A tryptophan, with its broad indole ring, lay in a helix at the binding site of the target, a DUF4019 domain-containing protein from an unclassified Pseudoalteromonas. The binder was a 118-residue nanobody, numbered here sequentially along its chain. Every structure and outcome below was predicted, and none was measured.

Target sequence: MKKLLASLLWCVALTASAANESGEQVAEQWLSVVDAGNYGQSWQQSGTLFQSQVSKSQWQQALNSVRMPLGEAIKRQQTRVEKHSQLPGVPDGDYLIIQYQTEFKNKQDATEMLTLAKQPDGWHPVGYFIK

Starting nanobody: QVQLVESGGGLVQAGGSLRLSCAASGSISNVLTMGWYRQAPGKQRDFLAVISSRGSTRYADSVKGRFTISRDNAKNTAYLQMNSLKVEDTAVYYCAAYIFALNPEPYWGQGTQVTVSS

In silico complex, binder last:
């Protein structure tokens, strides 16, 4: 009986923490998952809008093609955050677009752009672009 | 890494039709969301339509019912069928491709001119 109560408390704490995280915190955690090469997990954490556009296997293939030539991420600095209620081609809602200046092993001066959408359970990535 | 080539533009009389094509090539061309925009001289680039790699579509209100976006995934090609054309539809038409549905900086094609005469 005591072990079951401890497990329930641990699950509740995790749920509450995830629901209260800012879009910027979610973005950093998600980018860690991507940096580690865990592309399937990055898809699982993405929003429903994103998942409706790409399958998990398509995403893994695309992200591998984009990230593998760049090598490991060395440092990343957030440079811009924009709030939007309307974006072209998608339903109205709460969106964040976060821009980073990022050094990769094989590209010293890259720009990363991450778009997040607010869902009832919190912020979720719905777009990622590297220039 | 992604290349987009538009075709099918030209001169057409009002009330006529045109079909634009955009062929995507590159390592991720089969997972792209593809779209069409247009830009008249001195105006902003306007959103027209998008189609996801899974075939879902969305249109600007200004072209709903007249324009249809479609794609052939085997050819990595998107099409814009434009019917009941008006002089106001005169513009350079640009293909756009997105790795994700919400990408504010898509890959762009070079554009194709559409001119609608009265």
């Amino acid at each position: 009986m005591k072990k079951l109560l401890a497990s329930l408390l641990w699950c509740v704490a995790l749920t509450a923490s995830a629901a209260n995280e800012s879009g910027e915190q979610v973005a950093e955690q998600w980018l860690s998952v991507v940096d580690a090469g865990n592309y399937g997990q990055s898809w699982q954490q993405s929003g429903t809008l994103f998942q409706s556009q790409v399958s998990k296997s398509q995403w893994q293939q695309a992200l591998n093609s984009v990230r593998m030539p760049l090598g490991e991420a060395i440092k990343r600095q957030q440079t811009r955050v924009e709030k939007h209620s309307q974006l072209p081609g998608v339903p109205d809602g709460d969106y964040l677009i976060i821009q980073y200046q990022t050094e990769f092993k094989n590209k010293q001066d890259a720009t990363e752009m991450l778009t997040l959408a607010k869902q009832p359970d919190g912020w979720h990535p719905v777009g990622y672009f590297i220039k | 890494q992604v290349q987009l080539v538009e075709s099918g533009g030209g001169l057409v009389q009002a009330g006529g039709s045109l079909r634009l094509s955009c062929a995507a090539s590159g390592s991720i061309s089969n997972v792209l969301t593809m779209g069409w925009y247009r830009q008249a001289p001195g105006k902003q680039r306007d959103f027209l339509a998008v189609i996801s790699s899974r075939g879902s579509t969305r249109y600007a209100d200004s072209v709903k019912g007249r324009f249809t976006i479609s794609r052939d995934n085997a050819k990595n090609t998107a099409y814009l069928q434009m019917n009941s054309l008006k002089v106001e539809d005169t513009a350079v038409y640009y293909c756009a491709a997105y790795i994700f549905a919400l990408n504010p900086e898509p890959y762009w094609g070079q554009g194709t001119q559409v001119t609608v005469s009265s």

That tryptophan, Trp59, initially met Phe100 of the binder's CDR3, a loop that also lay across the target's strands. CDR1 touched the helix at Gln58 and Ala62, and CDR2 sat by Gln53 and the Gly89 loop. Each step was compared with the template, the best design up to that point.

The first step combined p.Ser27Gly, p.Ile28Val and p.Val31Met in CDR1 with p.Pro104Val in CDR3, and the variant was predicted to bind less favorably than the template. Ser27 had grazed the target's Ser65, Ile28 and Val31 had leaned on Ala62, and Pro104 had rested on Ile97. The variant could not be placed reliably, and no single mutation could be blamed.

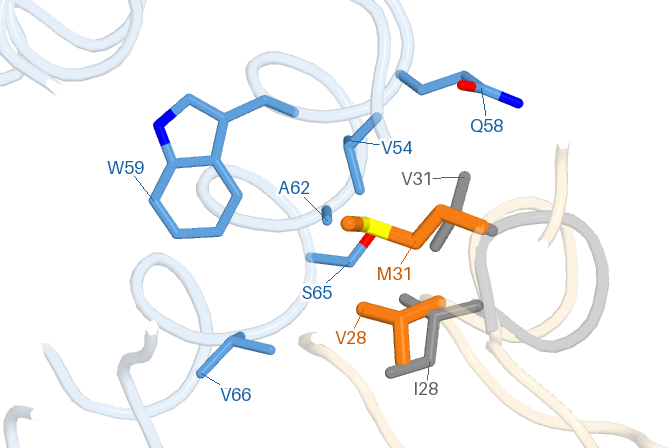
Mutations p.Val31Met and p.Ile28Val near the target's Gln58, Trp59 and Ala62, with old side chains gray, new ones orange and target residues blue. Here and below, any dashes link polar atoms that lie close in one sampled model; the text goes by what most predictions agree on, which may be fewer bonds.

With p.Leu102Pro in CDR3, the modelled complex was about as tight as the template's. Leucine had contacted the target's Leu49, Val90, Tyr95 and Val126, with a backbone hydrogen bond to Thr115. Proline, which has no amide hydrogen, lost that bond and settled against Pro88 and Val90. The binder's Ala101 gained a backbone bond with Val126, perhaps in compensation. The template stayed.

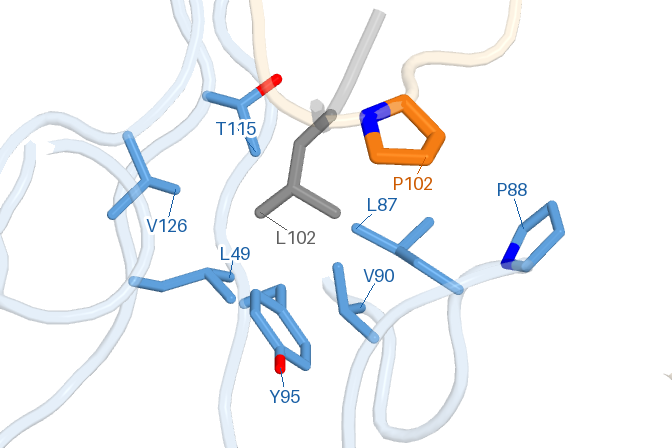
Mutation p.Leu102Pro among the target's Leu49, Pro88, Val90 and Thr115.

In the p.Asn103Val variant, the binder's predicted hold was weaker. Asparagine had lain against the target's Phe129, whereas valine yielded no trustworthy pose. A β-branched residue may have suited this stretch of CDR3 poorly.

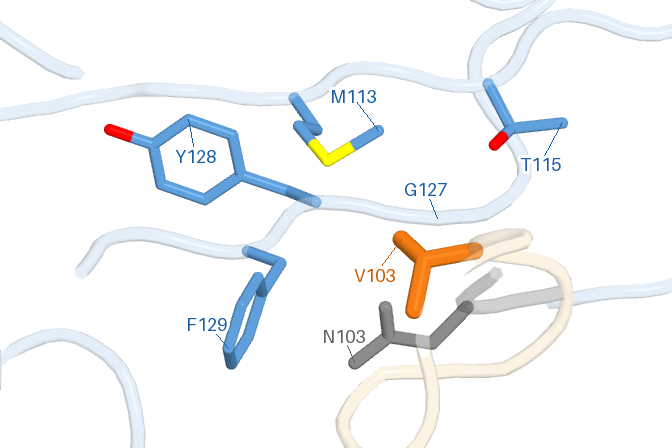
Mutation p.Asn103Val near the target's Met113, Thr115 and Phe129.

The computed result of p.Leu102Ile was poorer binding, again without a dependable pose. Since proline had been tolerated, the leucine contacts were evidently replaceable, and isoleucine's branching beside the backbone was a likelier difficulty.

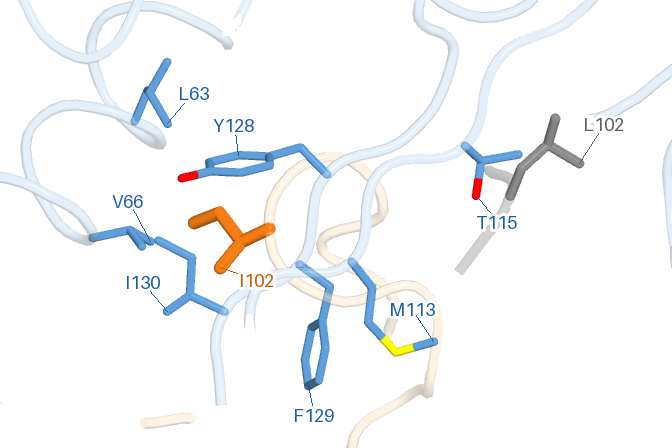
Mutation p.Leu102Ile, laid onto the earlier design's pose, with the target's Met113, Thr115 and Tyr128.

The next step joined p.Ile28Trp, p.Ser52Tyr, p.Phe100Met and p.Leu102Pro, and the predicted grip was far tighter than before. In CDR1, Ile28 had reached only the target's Ala62, but tryptophan spread over Trp59, Ala62, Leu63, Val66 and Tyr128, a nonpolar surface suited to a large ring. In CDR2, Tyr52 kept serine's contact with Gln53 and added a hydrogen bond to the Gly89 backbone.

Met100 retained the target's Phe50 but left Trp59, Gly127 and Tyr128 for Gln53 and Val54, so Trp28 occupied part of the surface that Phe100 had covered. Pro102 sat as it had when tried alone, and the binder's Glu105 lost its salt bridge to Lys131. Proline alone had been neutral, but credit could not be divided within the combination. All four mutations entered the new template.

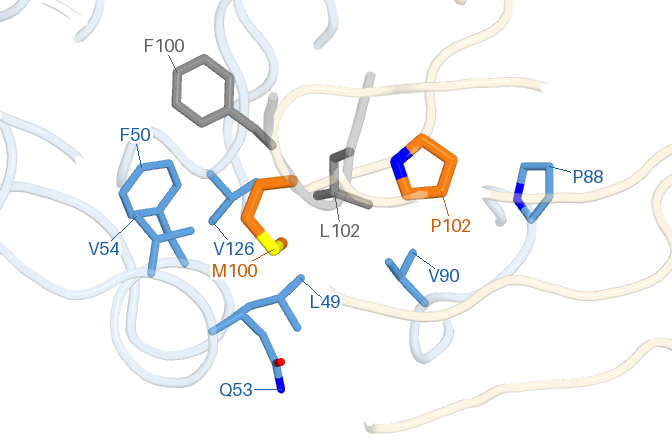
Mutations p.Phe100Met and p.Leu102Pro with the target's Phe50, Gln53, Val54, Pro88 and Val90.

For p.Asn103Ser, the predicted verdict was neutral. Asparagine now only skimmed the target's Ile97, Met113, Thr115 and Phe129, and serine just brushed Thr115, so there seemed little to lose. The mutation was not retained.

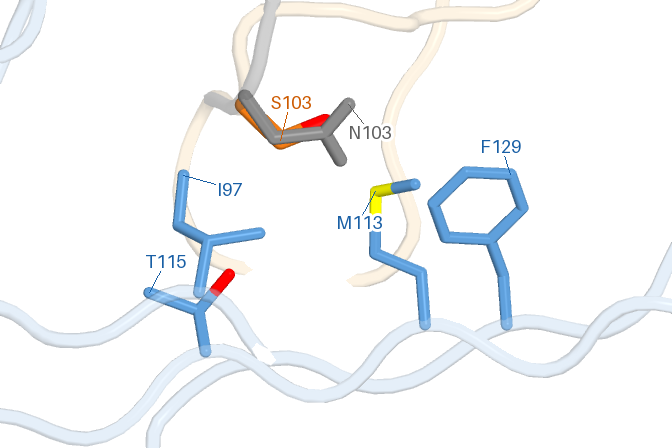
Mutation p.Asn103Ser beside the target's Ile97, Met113, Thr115 and Phe129.

In simulations, the p.Ala101Met variant was predicted to bind about as favorably as the template. Methionine preserved alanine's packing and backbone bond with the target's Val126 and reached Leu49 and Val90 as well. The binder's Arg58, however, lost a hydrogen bond to the Gly89 backbone, possibly cancelling the benefit. Alanine remained.

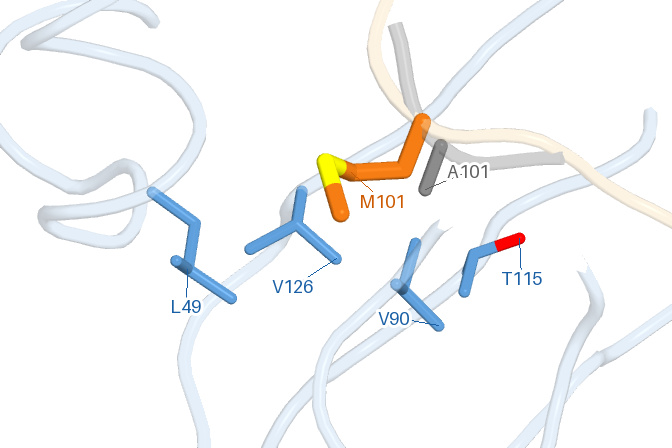
Mutation p.Ala101Met near the target's Leu49, Val90 and Val126.

The complex carrying p.Glu105Leu in CDR3 was predicted to be tighter. Glutamate had formed a salt bridge with the target's Arg80 and a backbone hydrogen bond to Lys131. Leucine exchanged these for packing on Met113 and Phe129, while the binder's Tyr52 gained contact with Leu49. Exposed salt bridges often contribute little because water competes for both charges, so covering nonpolar strand residues was plausibly worth more. This variant became the template.

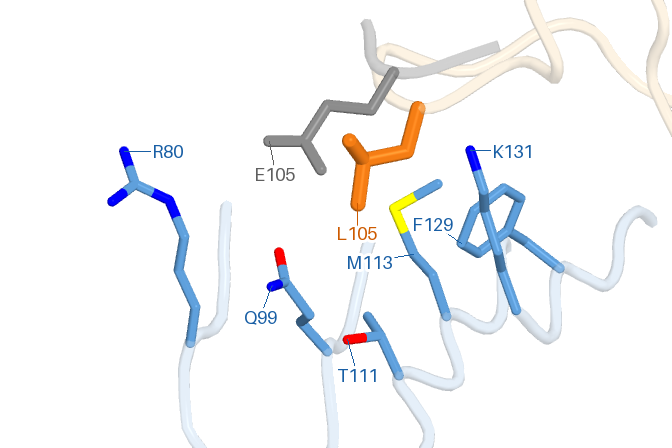
Mutation p.Glu105Leu with the target's Arg80, Met113, Phe129 and Lys131.

When p.Asn103Ser was tried on this template, the modelled hold was stronger. Asparagine had pressed on the target's Met113, whereas serine only lightly touched Ile97, Met113 and Thr115. The binder's Pro104 gained contact with Leu87, and Ser53 gained a backbone bond to Gln53. With Leu105 now also on Met113, a smaller residue may have let the loop settle, which would explain why the same mutation had earlier been neutral. Serine was carried forward.

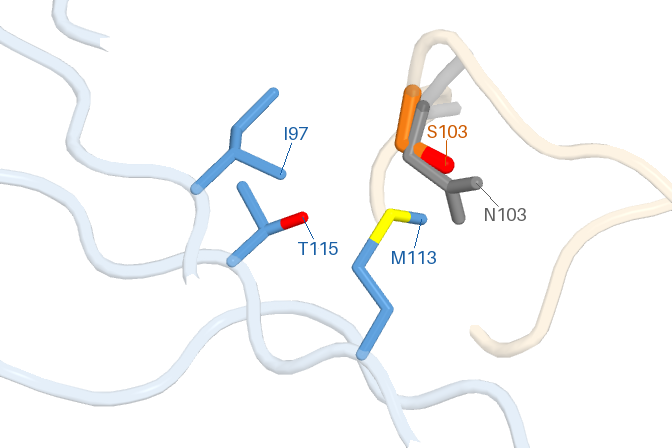
Mutation p.Asn103Ser beside the target's Ile97, Met113 and Thr115.

The mutation p.Pro106Ala left computed binding essentially unaffected. Both side chains made only glancing contact with the target's Phe129, and the binder's Pro104 traded Leu87 for Met113. The proline ring appeared dispensable, though the template kept it.

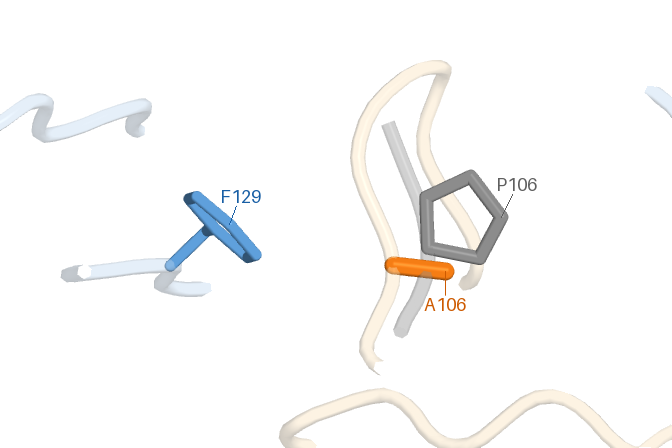
Mutation p.Pro106Ala next to the target's Phe129.

With p.Tyr52Ile, the predicted grip was far looser than before, and no credible pose emerged. Tyrosine had rested on the target's Leu49 and Gln53 while hydrogen bonding to the Gly89 backbone. Isoleucine, shorter and lacking a hydroxyl, presumably could not span these partners.

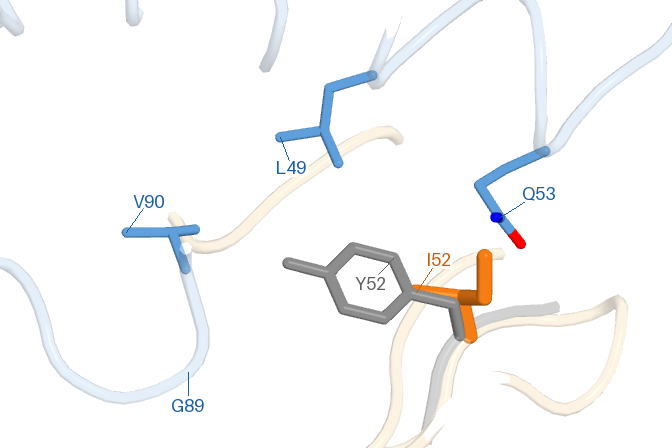
Mutation p.Tyr52Ile, laid onto the earlier design's pose, with the target's Leu49, Gln53 and Gly89.

The modelled verdict on p.Leu105Val was a loss. Valine met the target's Met113 and Phe129 just as leucine had, so the contacts did not explain the difference. Its shorter side chain may have covered them less fully.

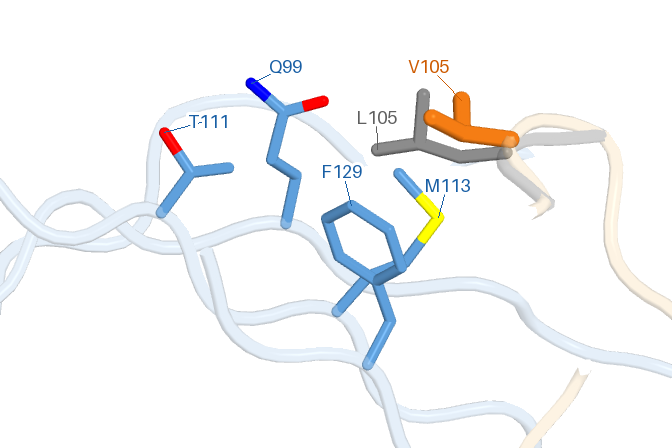
Mutation p.Leu105Val against the target's Met113 and Phe129.

The computed binding of the p.Ser27Ala variant was about as favorable as the template's. Serine had grazed the target's Ser65 and Val66, and alanine grazed only Val66. The hydroxyl apparently mattered little at this edge of CDR1, and the template was unchanged.

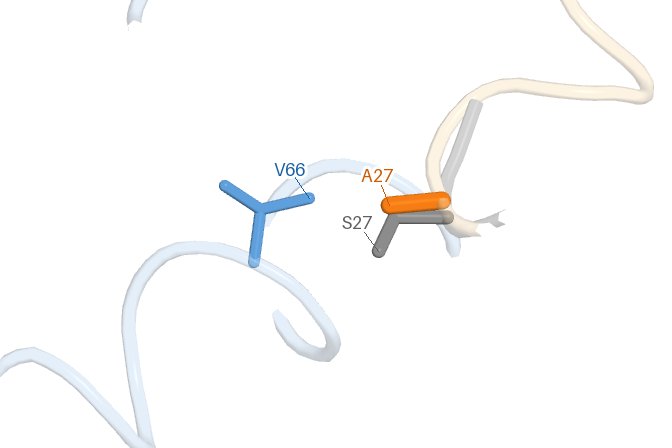
Mutation p.Ser27Ala near the target's Val66.

The complex with p.Asn30His, also in CDR1, was predicted to be less tight. Neither residue did more than brush the target's Gln58, but the binder's Tyr52 lost Leu49 and its Pro104 lost Leu87. The bulkier ring may have shifted the whole nanobody a little.

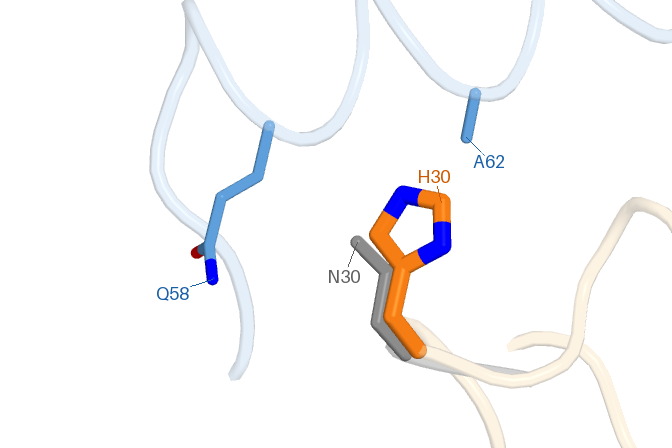
Mutation p.Asn30His near the target's Gln58 and Ala62.

In the p.Val50Thr variant, the computed hold was far weaker. Valine, in CDR2, had sat against the target's Gly89, which threonine scarcely reached. The binder's Tyr52 also lost Leu49, and Ser53 lost a backbone bond to Gln53. Threonine resembles valine in shape, so the likely cause was a polar hydroxyl replacing a methyl group in a close contact.

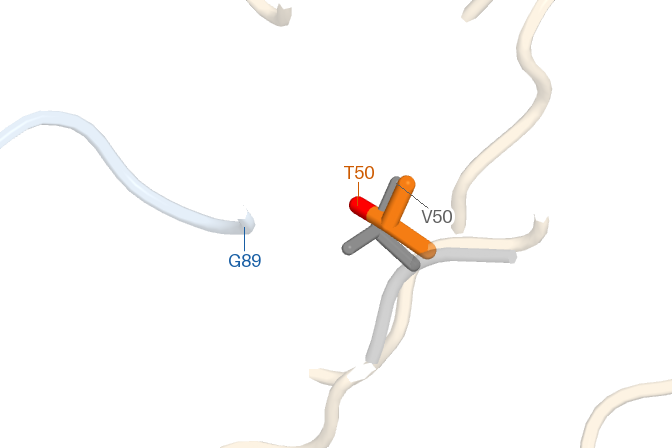
Mutation p.Val50Thr against the target's Gly89.

The best design overall carried p.Ile28Trp, p.Ser52Tyr, p.Phe100Met, p.Leu102Pro, p.Asn103Ser and p.Glu105Leu. It was predicted to bind far better than the starting nanobody, with a confidently modelled interface.

Final nanobody: QVQLVESGGGLVQAGGSLRLSCAASGSWSNVLTMGWYRQAPGKQRDFLAVIYSRGSTRYADSVKGRFTISRDNAKNTAYLQMNSLKVEDTAVYYCAAYIMAPSPLPYWGQGTQVTVSS

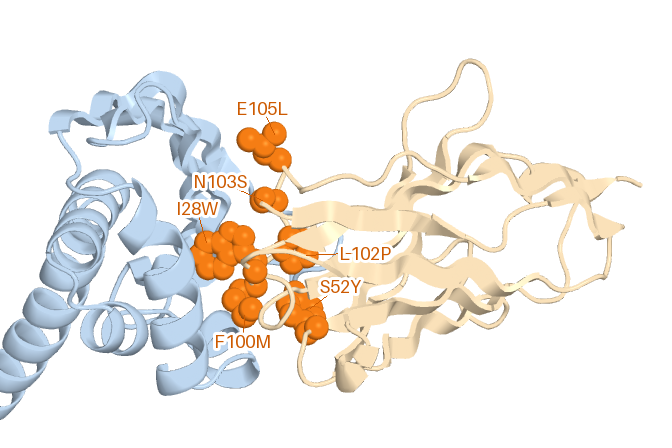
The whole final complex, with the target pale blue, the binder pale orange and side chains that differ from the start shown as orange spheres.

The predictions favored a binder that covered the target's nonpolar patches and secured itself with hydrogen bonds to exposed backbone. They favored Tyr52 reaching from Leu49 and Gln53 to Gly89, nonpolar Val50 against Gly89, and Leu105 over Met113 and Phe129, with a small serine at binder position 103 once that leucine was present. A large aromatic at position 28 by the target's Trp59, Met100 on Phe50 and Pro102 on Val90 were supported only as part of a combination. The binder's Ile99 and Ala101 supplied backbone bonds to Tyr128 and Val126, while positions 27, 101 and 106 tolerated the single mutations tried. The models argued against β-branched replacements at binder positions 52, 102, 103 and 105, threonine at 50 and histidine at 30, and they preferred leucine's packing to glutamate's salt bridge at 105.